Editing an antibody against a helix-hairpin-helix protein

Our target is a Streptococcaceae protein containing a class 1 helix-hairpin-helix DNA-binding motif, and the sequence may cover just one domain. The site spans two glycine-containing loops and the neighbouring helices, which are rich in charged side chains.

The target: MRLTSTTGKLNINKASLSELQEISGIGAKRAQDIIDTRDSRGGFKKLEDLKEVSGIGEKTLERLKEAIRLD

The starting antibody Fv: VH: EVQLVESGGGLVQPGGSLRLSCVASGFTFSSFDMNWVRQAPGKGLEWLSYINHNGVNIYYADSVKGRFTISRDNAKNSMYLQMNSLRAEDTAVYYCVRQRGSGDDDPDPSALPSWGQGTLVTVSS VL: DIVMTQSPLSLPVTPGEPASISCRSSQSLDFLGFIELDWYLQKPGQSPQLLIYLASKRASGVPDRFSGSGSGTDFTLKISRVEAEDVGVYYCMQSYNPQTFGQGTRLEIK

Computed backbone of the complex, before any changes:
Amino acid sequence: MRLTSTTGKLNINKASLSELQEISGIGAKRAQDIIDTRDSRGGFKKLEDLKEVSGIGEKTLERLKEAIRLD
Amino acid sequence: EVQLVESGGGLVQPGGSLRLSCVASGFTFSSFDMNWVRQAPGKGLEWLSYINHNGVNIYYADSVKGRFTISRDNAKNSMYLQMNSLRAEDTAVYYCVRQRGSGDDDPDPSALPSWGQGTLVTVSS
Amino acid sequence: DIVMTQSPLSLPVTPGEPASISCRSSQSLDFLGFIELDWYLQKPGQSPQLLIYLASKRASGVPDRFSGSGSGTDFTLKISRVEAEDVGVYYCMQSYNPQTFGQGTRLEIK
Repeated sequence: MRLTSTTGKLNINKASLSELQEISGIGAKRAQDIIDTRDSRGGFKKLEDLKEVSGIGEKTLERLKEAIRLD
Repeated sequence: EVQLVESGGGLVQPGGSLRLSCVASGFTFSSFDMNWVRQAPGKGLEWLSYINHNGVNIYYADSVKGRFTISRDNAKNSMYLQMNSLRAEDTAVYYCVRQRGSGDDDPDPSALPSWGQGTLVTVSS
Repeated sequence: DIVMTQSPLSLPVTPGEPASISCRSSQSLDFLGFIELDWYLQKPGQSPQLLIYLASKRASGVPDRFSGSGSGTDFTLKISRVEAEDVGVYYCMQSYNPQTFGQGTRLEIK
């Protein structure tokens, strides 16, 4: 999976811990939080569900959307 | 008005256990992430543990990992800290702390705007 | 862990004079373009209170004589004119991963 272009956006429901950390500003603990939240809910149904992750609010989500996608 | 009331502090011997409680009111408790922070006498602040609004994400400081367990009961507007294998260095005032919630104007829910009055734990022979 | 280092640890100030407190982090606190650095004040006998979040934003009810600045790893809290009610211990805190406080700076009126 690619992180750097709109056509290469990372699938948030399939991304590994190491792939998530390739996103600038995301370290191991936040990447693990994303995975834990994904697993507890059976996947993200919409990108706004990422706001359940600690430290991800509306403005940070808008920046994340540049690097991630659903399915 | 946001209120956080800690309880359960007291005197305990080394190796003992104690359970702290925090009862919240004045806001929708189940929408907010929560923290424990402590302050030893004459010392600075030390973050201890975090639990997110639905209990899925939990973190501990290395100093308490394996000995302390954070939990929450959203139906009772309560957060807890189970403290086992207590040591003299655990002597401190323990604060229940609410993070900023979703819906705030800014994206950083990690700031700690609301603090309880604290409960004193003394670990001494 | 991210280490937070404050200076000075003790700050005697004459009322009406400015004050400046430095905080340095062991790594960048930039999360997606937002700087996850807070400042707290603990007045004598009270619980800590939030002063500044996101390095530069004042919390509700905080007077405009308090300002925060900085980027990367170097941060500063400034009080333009110290008042008697500003006495207490000032802490910086990183909230990037997950939280670490600085050692505190005790501000006292001399």

Every structure and outcome here comes from computation, and none from experiment. H: and L: mark the antibody's heavy and light chains, each numbered sequentially, while unprefixed residues belong to the target. We compare each variant with the best design so far, the reference.

1. We begin with H:p.Tyr50Phe, removing a hydroxyl in CDR-H2, and L:p.Gly33Glu, adding a charge in CDR-L1. The starting design has no reliable pose, so neither old residue has known contacts. The variant is inferior by the score. It too lacks a dependable pose, leaving the result unexplained.

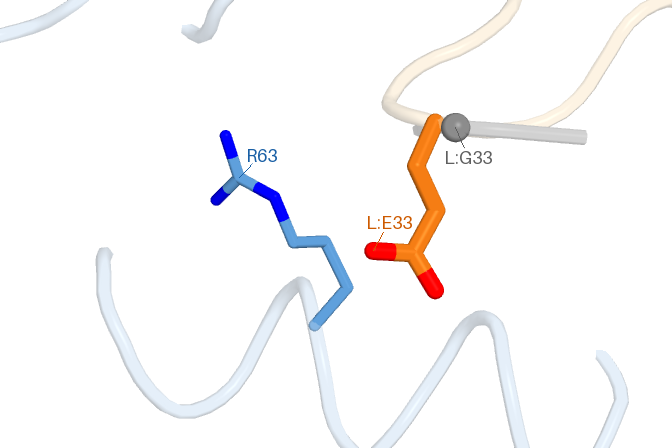
L:p.Gly33Glu near target Arg63, with the old side chain in gray, the new in orange and the target in blue. These views use one predicted model apiece and draw its polar contacts as dashes; the text follows the consensus of the predictions, so the two can differ.

2. H:p.Gly101Ala adds a methyl group in CDR-H3, again with no earlier contacts to consult. Predicted affinity rises, and this becomes the reference. The alanine has no consistent contact with the target, so it may help by restricting a flexible loop.

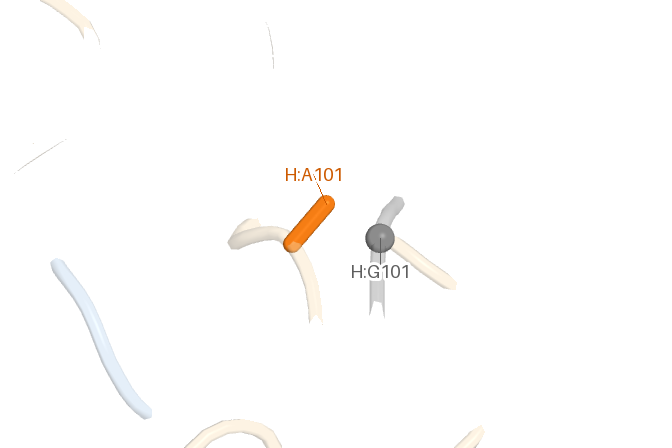
H:p.Gly101Ala, with no target residue close enough to draw.

3. Next come H:p.Val56Leu in CDR-H2 and L:p.Pro98Tyr in CDR-L3. The valine rests against Asp36 and Ser40, the proline against Lys29. The modelled interface deteriorates, and the pose becomes uncertain. Either larger side chain could crowd its partners.

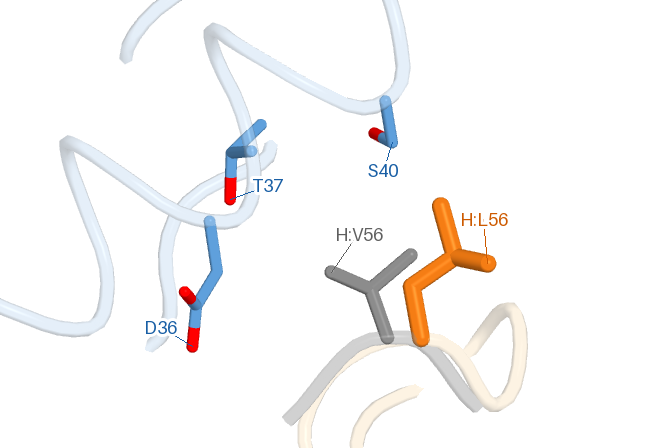
H:p.Val56Leu beside Asp36, Thr37 and Ser40.

4. L:p.Leu32Ile accompanies L:p.Pro98Thr. The CDR-L1 leucine lies against Ile26 and Thr60, its backbone hydrogen-bonded to Arg63, and the proline meets Lys29. Predicted affinity is essentially unchanged, so the reference stays. Isoleucine keeps that bond and touches Gly25, Thr60 and Leu64, threonine still meets Lys29, and L:Phe31 loses Gly55. Replacements of similar size seem tolerable.

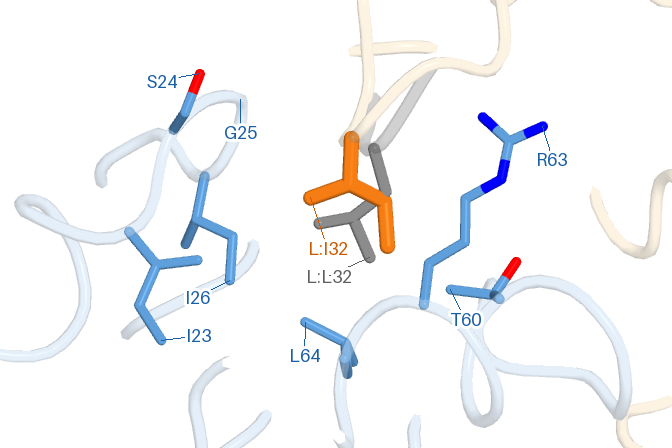
L:p.Leu32Ile among Gly25, Ile26, Thr60, Arg63 and Leu64.

5. L:p.Leu32Tyr puts an aromatic ring where that leucine meets Ile26, Thr60 and Arg63. Predicted affinity falls sharply, and no convincing pose remains. Since isoleucine is accommodated, this niche probably suits a compact aliphatic group, tyrosine being too long or too polar.

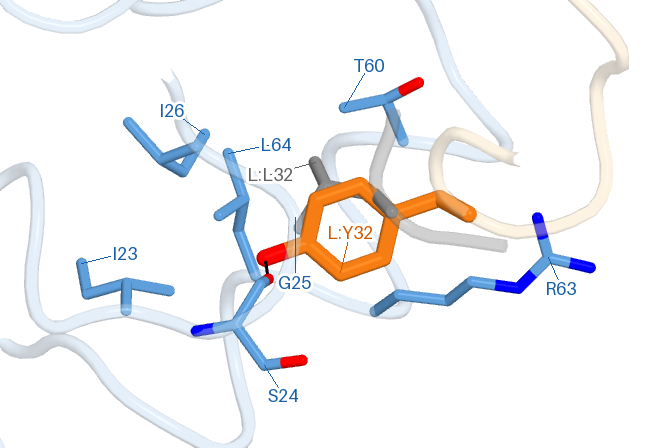
L:p.Leu32Tyr among Gly25, Ile26, Thr60, Arg63 and Leu64.

6. Now we pair H:p.Val56Lys, beside Asp36 and Ser40, with L:p.Tyr96Ser. That CDR-L3 tyrosine covers Gly27 and hydrogen-bonds to its backbone, while its own backbone bonds to Arg30. By the score this variant is inferior, and its placement is unreliable. Lysine might pair with Asp36, but serine cannot replace the ring's cover, and we cannot separate the two effects.

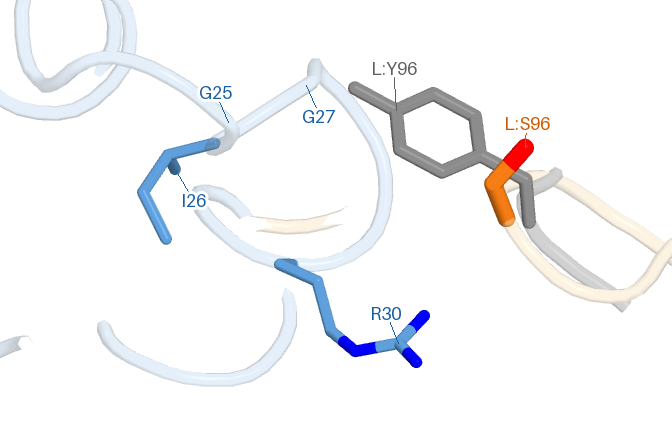
L:p.Tyr96Ser, laid onto the earlier pose, near Gly25, Ile26, Gly27 and Arg30.

7. H:p.Asp33His replaces a CDR-H1 residue that hydrogen-bonds to Ser54, and H:p.Gly103Glu replaces a CDR-H3 glycine that grazes Lys51, Ile56 and Gly57. Predicted affinity falls, with no trustworthy pose. Losing the Ser54 bond or adding charge to an already acidic loop could be responsible.

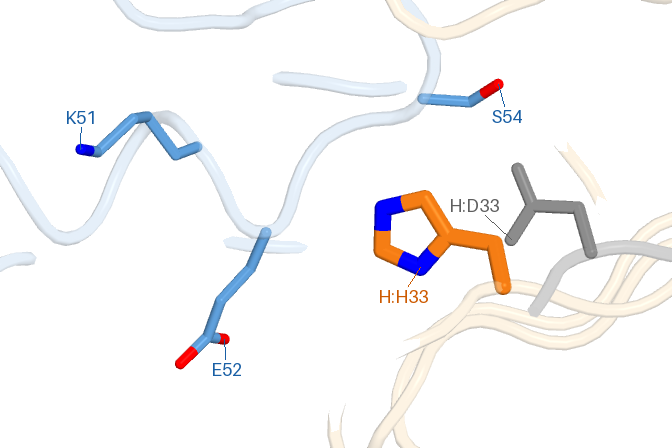
H:p.Asp33His near Lys51, Glu52 and Ser54.

8. H:p.Val56Ile, against Asp36 and Ser40, comes with L:p.Asn97Asp, where the asparagine only brushes Lys29. The modelled interface improves greatly, and both edits enter the reference. Isoleucine keeps valine's partners, and the aspartate settles against Lys29. Elsewhere, H:His53 bonds to the Glu52 backbone and H:Asp105 forms a salt bridge with Lys59, though L:Phe34 leaves Arg63. Added bulk that retains valine's branching may help, as may a negative charge near lysine, but neither edit is tested alone.

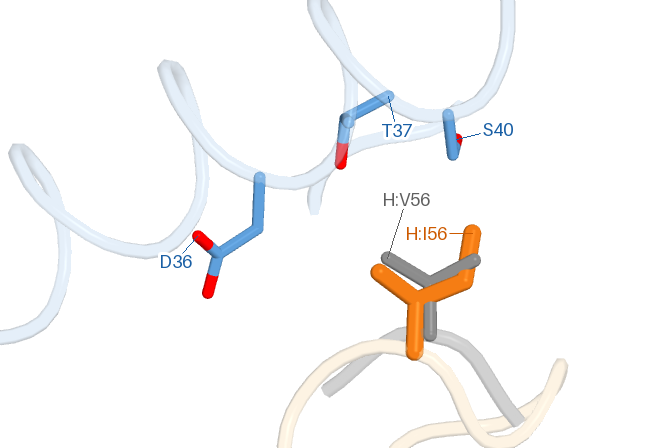
H:p.Val56Ile beside Asp36, Thr37 and Ser40.

9. H:p.Asn57Ser shortens a CDR-H2 residue that leans on the target's Asp33. The variant is far inferior by the score and has no settled pose. Serine may be too short to maintain that contact.

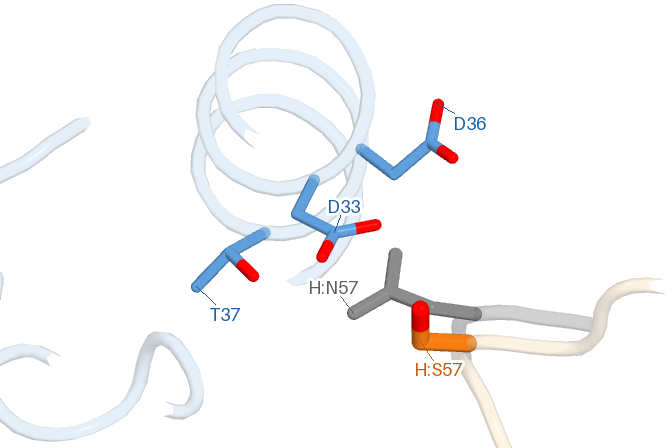
H:p.Asn57Ser, laid onto the earlier pose, near target Asp33, Asp36 and Thr37.

10. H:p.Asn57Thr offers a branched side chain at the same contact with target Asp33. Predicted affinity falls steeply, and the pose is again doubtful. Neither small alcohol substitutes for asparagine, suggesting that its reach or its amide matters.

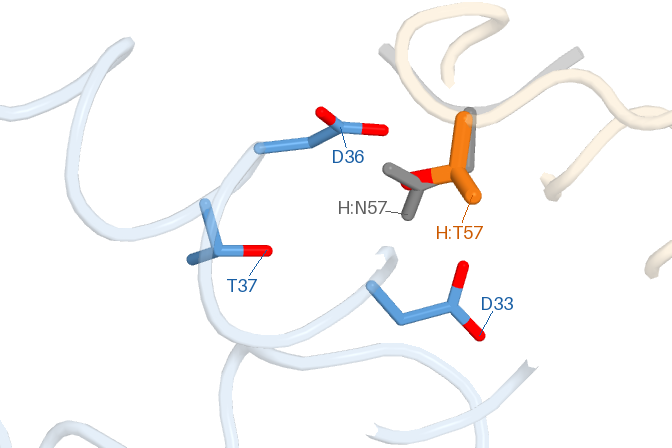
H:p.Asn57Thr near target Asp33, Asp36 and Thr37.

11. We combine H:p.His53Tyr in CDR-H2 with H:p.Ser102Asn in CDR-H3. The histidine bonds to the Glu52 backbone, and the serine skims Arg30 and Gly55. The modelled interface deteriorates severely. Tyrosine keeps the bond and also lies against Glu52, while asparagine skims Lys51 and Glu52. H:Pro107 now touches Lys59, but H:Asp105 loses its packing and salt bridge there, so a displaced CDR-H3 may be the cost.

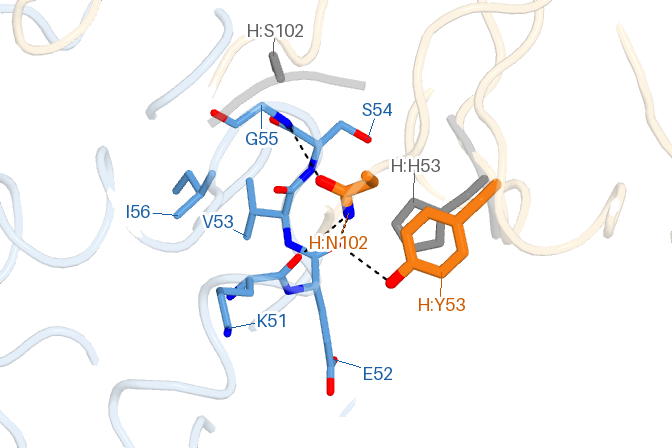
H:p.Ser102Asn and H:p.His53Tyr near target Lys51 through Ile56, with the old binder laid onto the new pose.

12. L:p.Pro98Leu changes only the proline against Lys29. Predicted affinity falls a long way. Leucine still reaches Lys29, but two hydrogen bonds to the target backbone disappear: H:Tyr59 to Lys29, and L:Tyr96 to Gly27. Given the earlier tolerance of threonine, extra bulk seems a likelier cause than loss of the proline ring.

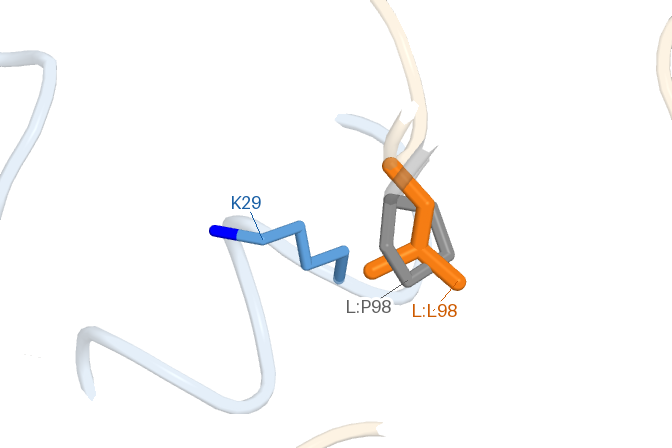
L:p.Pro98Leu beside Lys29.

13. H:p.His53Tyr returns, at the bond to the Glu52 backbone, now with H:p.Gly103Tyr, whose glycine lightly touches Gly55 and Thr60. This variant is superior by the score and becomes the reference. H:Tyr53 keeps the bond and adds packing on Glu52, while H:Tyr103 merely grazes Arg30. H:Tyr59 gains Gln32 and L:Leu32 gains Gly25, though H:Tyr50 loses a bond to Ser54 and L:Tyr96 one to Gly25. H:Asp105 loses packing on Lys59 but retains its salt bridge. The contrast with variant 11 suggests that the accompanying CDR-H3 edit matters, without proving which tyrosine helps.

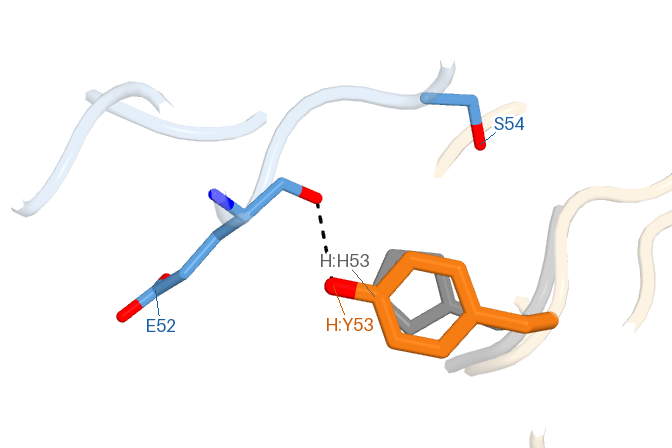
H:p.His53Tyr beside Glu52 and Ser54.

14. H:p.Asn52Ser in CDR-H2 and L:p.Ser95Asp in CDR-L3 alter residues in marginal contact with Ser54 and Arg30, respectively. The modelled interface deteriorates. Both contacts stay marginal, and the L:Tyr96 backbone even gains a bond to Arg30, so the contacts do not explain the decline.

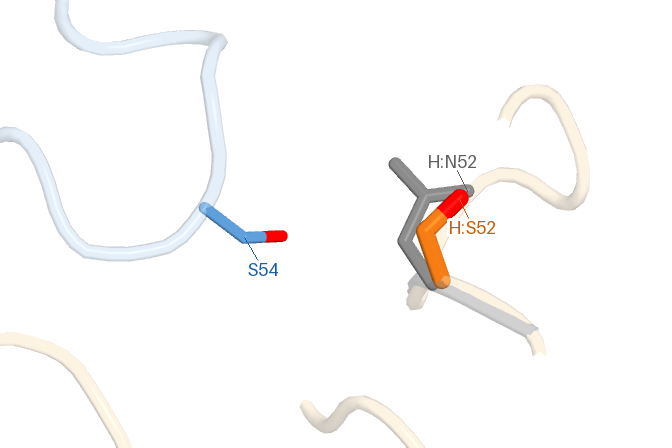
H:p.Asn52Ser near Ser54.

15. H:p.Asp104Trp is paired with L:p.Phe31Gln. The CDR-H3 aspartate hydrogen-bonds to the backbone of Gly57, Glu58, Lys59 and Thr60, and the CDR-L1 phenylalanine nestles among Arg30, Gly55 and Thr60. Predicted affinity falls heavily. Tryptophan finds no lasting contact, glutamine keeps only Arg30, and H:Tyr50 loses its bond to Lys29. A carboxylate suits the exposed backbone amides at the start of a helix, a role tryptophan cannot fill, though the lost phenyl ring may also contribute.

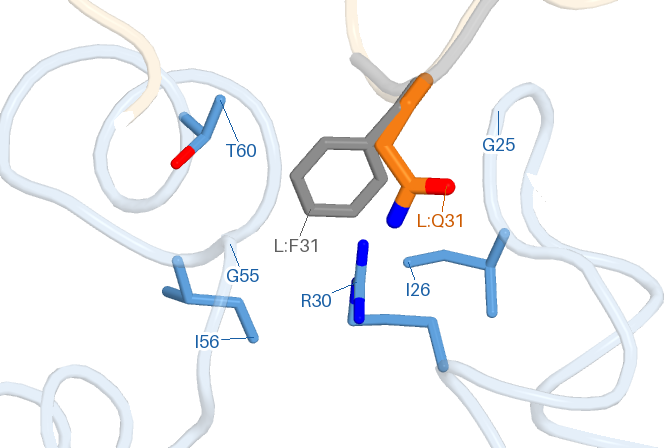
L:p.Phe31Gln among Gly25, Ile26, Arg30, Gly55, Ile56 and Thr60.

The best design overall is variant 13, far superior to the start by the score and with a confidently predicted interface. It carries H:p.His53Tyr, H:p.Val56Ile, H:p.Gly101Ala, H:p.Gly103Tyr and L:p.Asn97Asp.

Its sequence: VH: EVQLVESGGGLVQPGGSLRLSCVASGFTFSSFDMNWVRQAPGKGLEWLSYINYNGINIYYADSVKGRFTISRDNAKNSMYLQMNSLRAEDTAVYYCVRQRASYDDDPDPSALPSWGQGTLVTVSS VL: DIVMTQSPLSLPVTPGEPASISCRSSQSLDFLGFIELDWYLQKPGQSPQLLIYLASKRASGVPDRFSGSGSGTDFTLKISRVEAEDVGVYYCMQSYDPQTFGQGTRLEIK

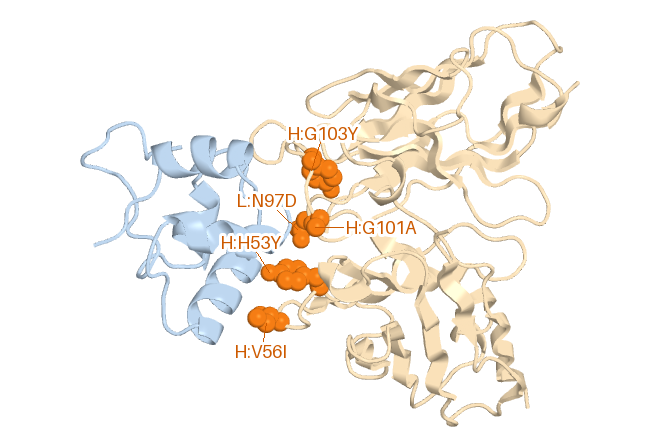
The final complex, with the target pale blue, the binder pale orange and side chains that differ from the start as orange spheres.

So what does this target want? The predictions favor well-placed carboxylates: H:Asp104 at the backbone of Gly57 through Thr60, H:Asp105 at Lys59, L:Glu36 at Arg30 and H:Asp33 at Ser54. They favor aromatic rings along the surface, with L:Phe31 and L:Phe34 around Thr60, L:Tyr96 over Gly25 and Gly27, H:Tyr50 and H:Tyr59 at Lys29, and H:Tyr53 at Glu52. H:Ala101 adds a backbone bond with Gly55 in the final model.

Elsewhere, the predictions favor a close fit: leucine or isoleucine at L:32, proline or possibly threonine at L:98, asparagine at H:57, and isoleucine at H:56, ideally with its companion L:Asp97. They argue against tyrosine at L:32, bulky residues at L:98, small alcohols at H:57, and edits that pull CDR-H3 away from the helix bearing Lys59.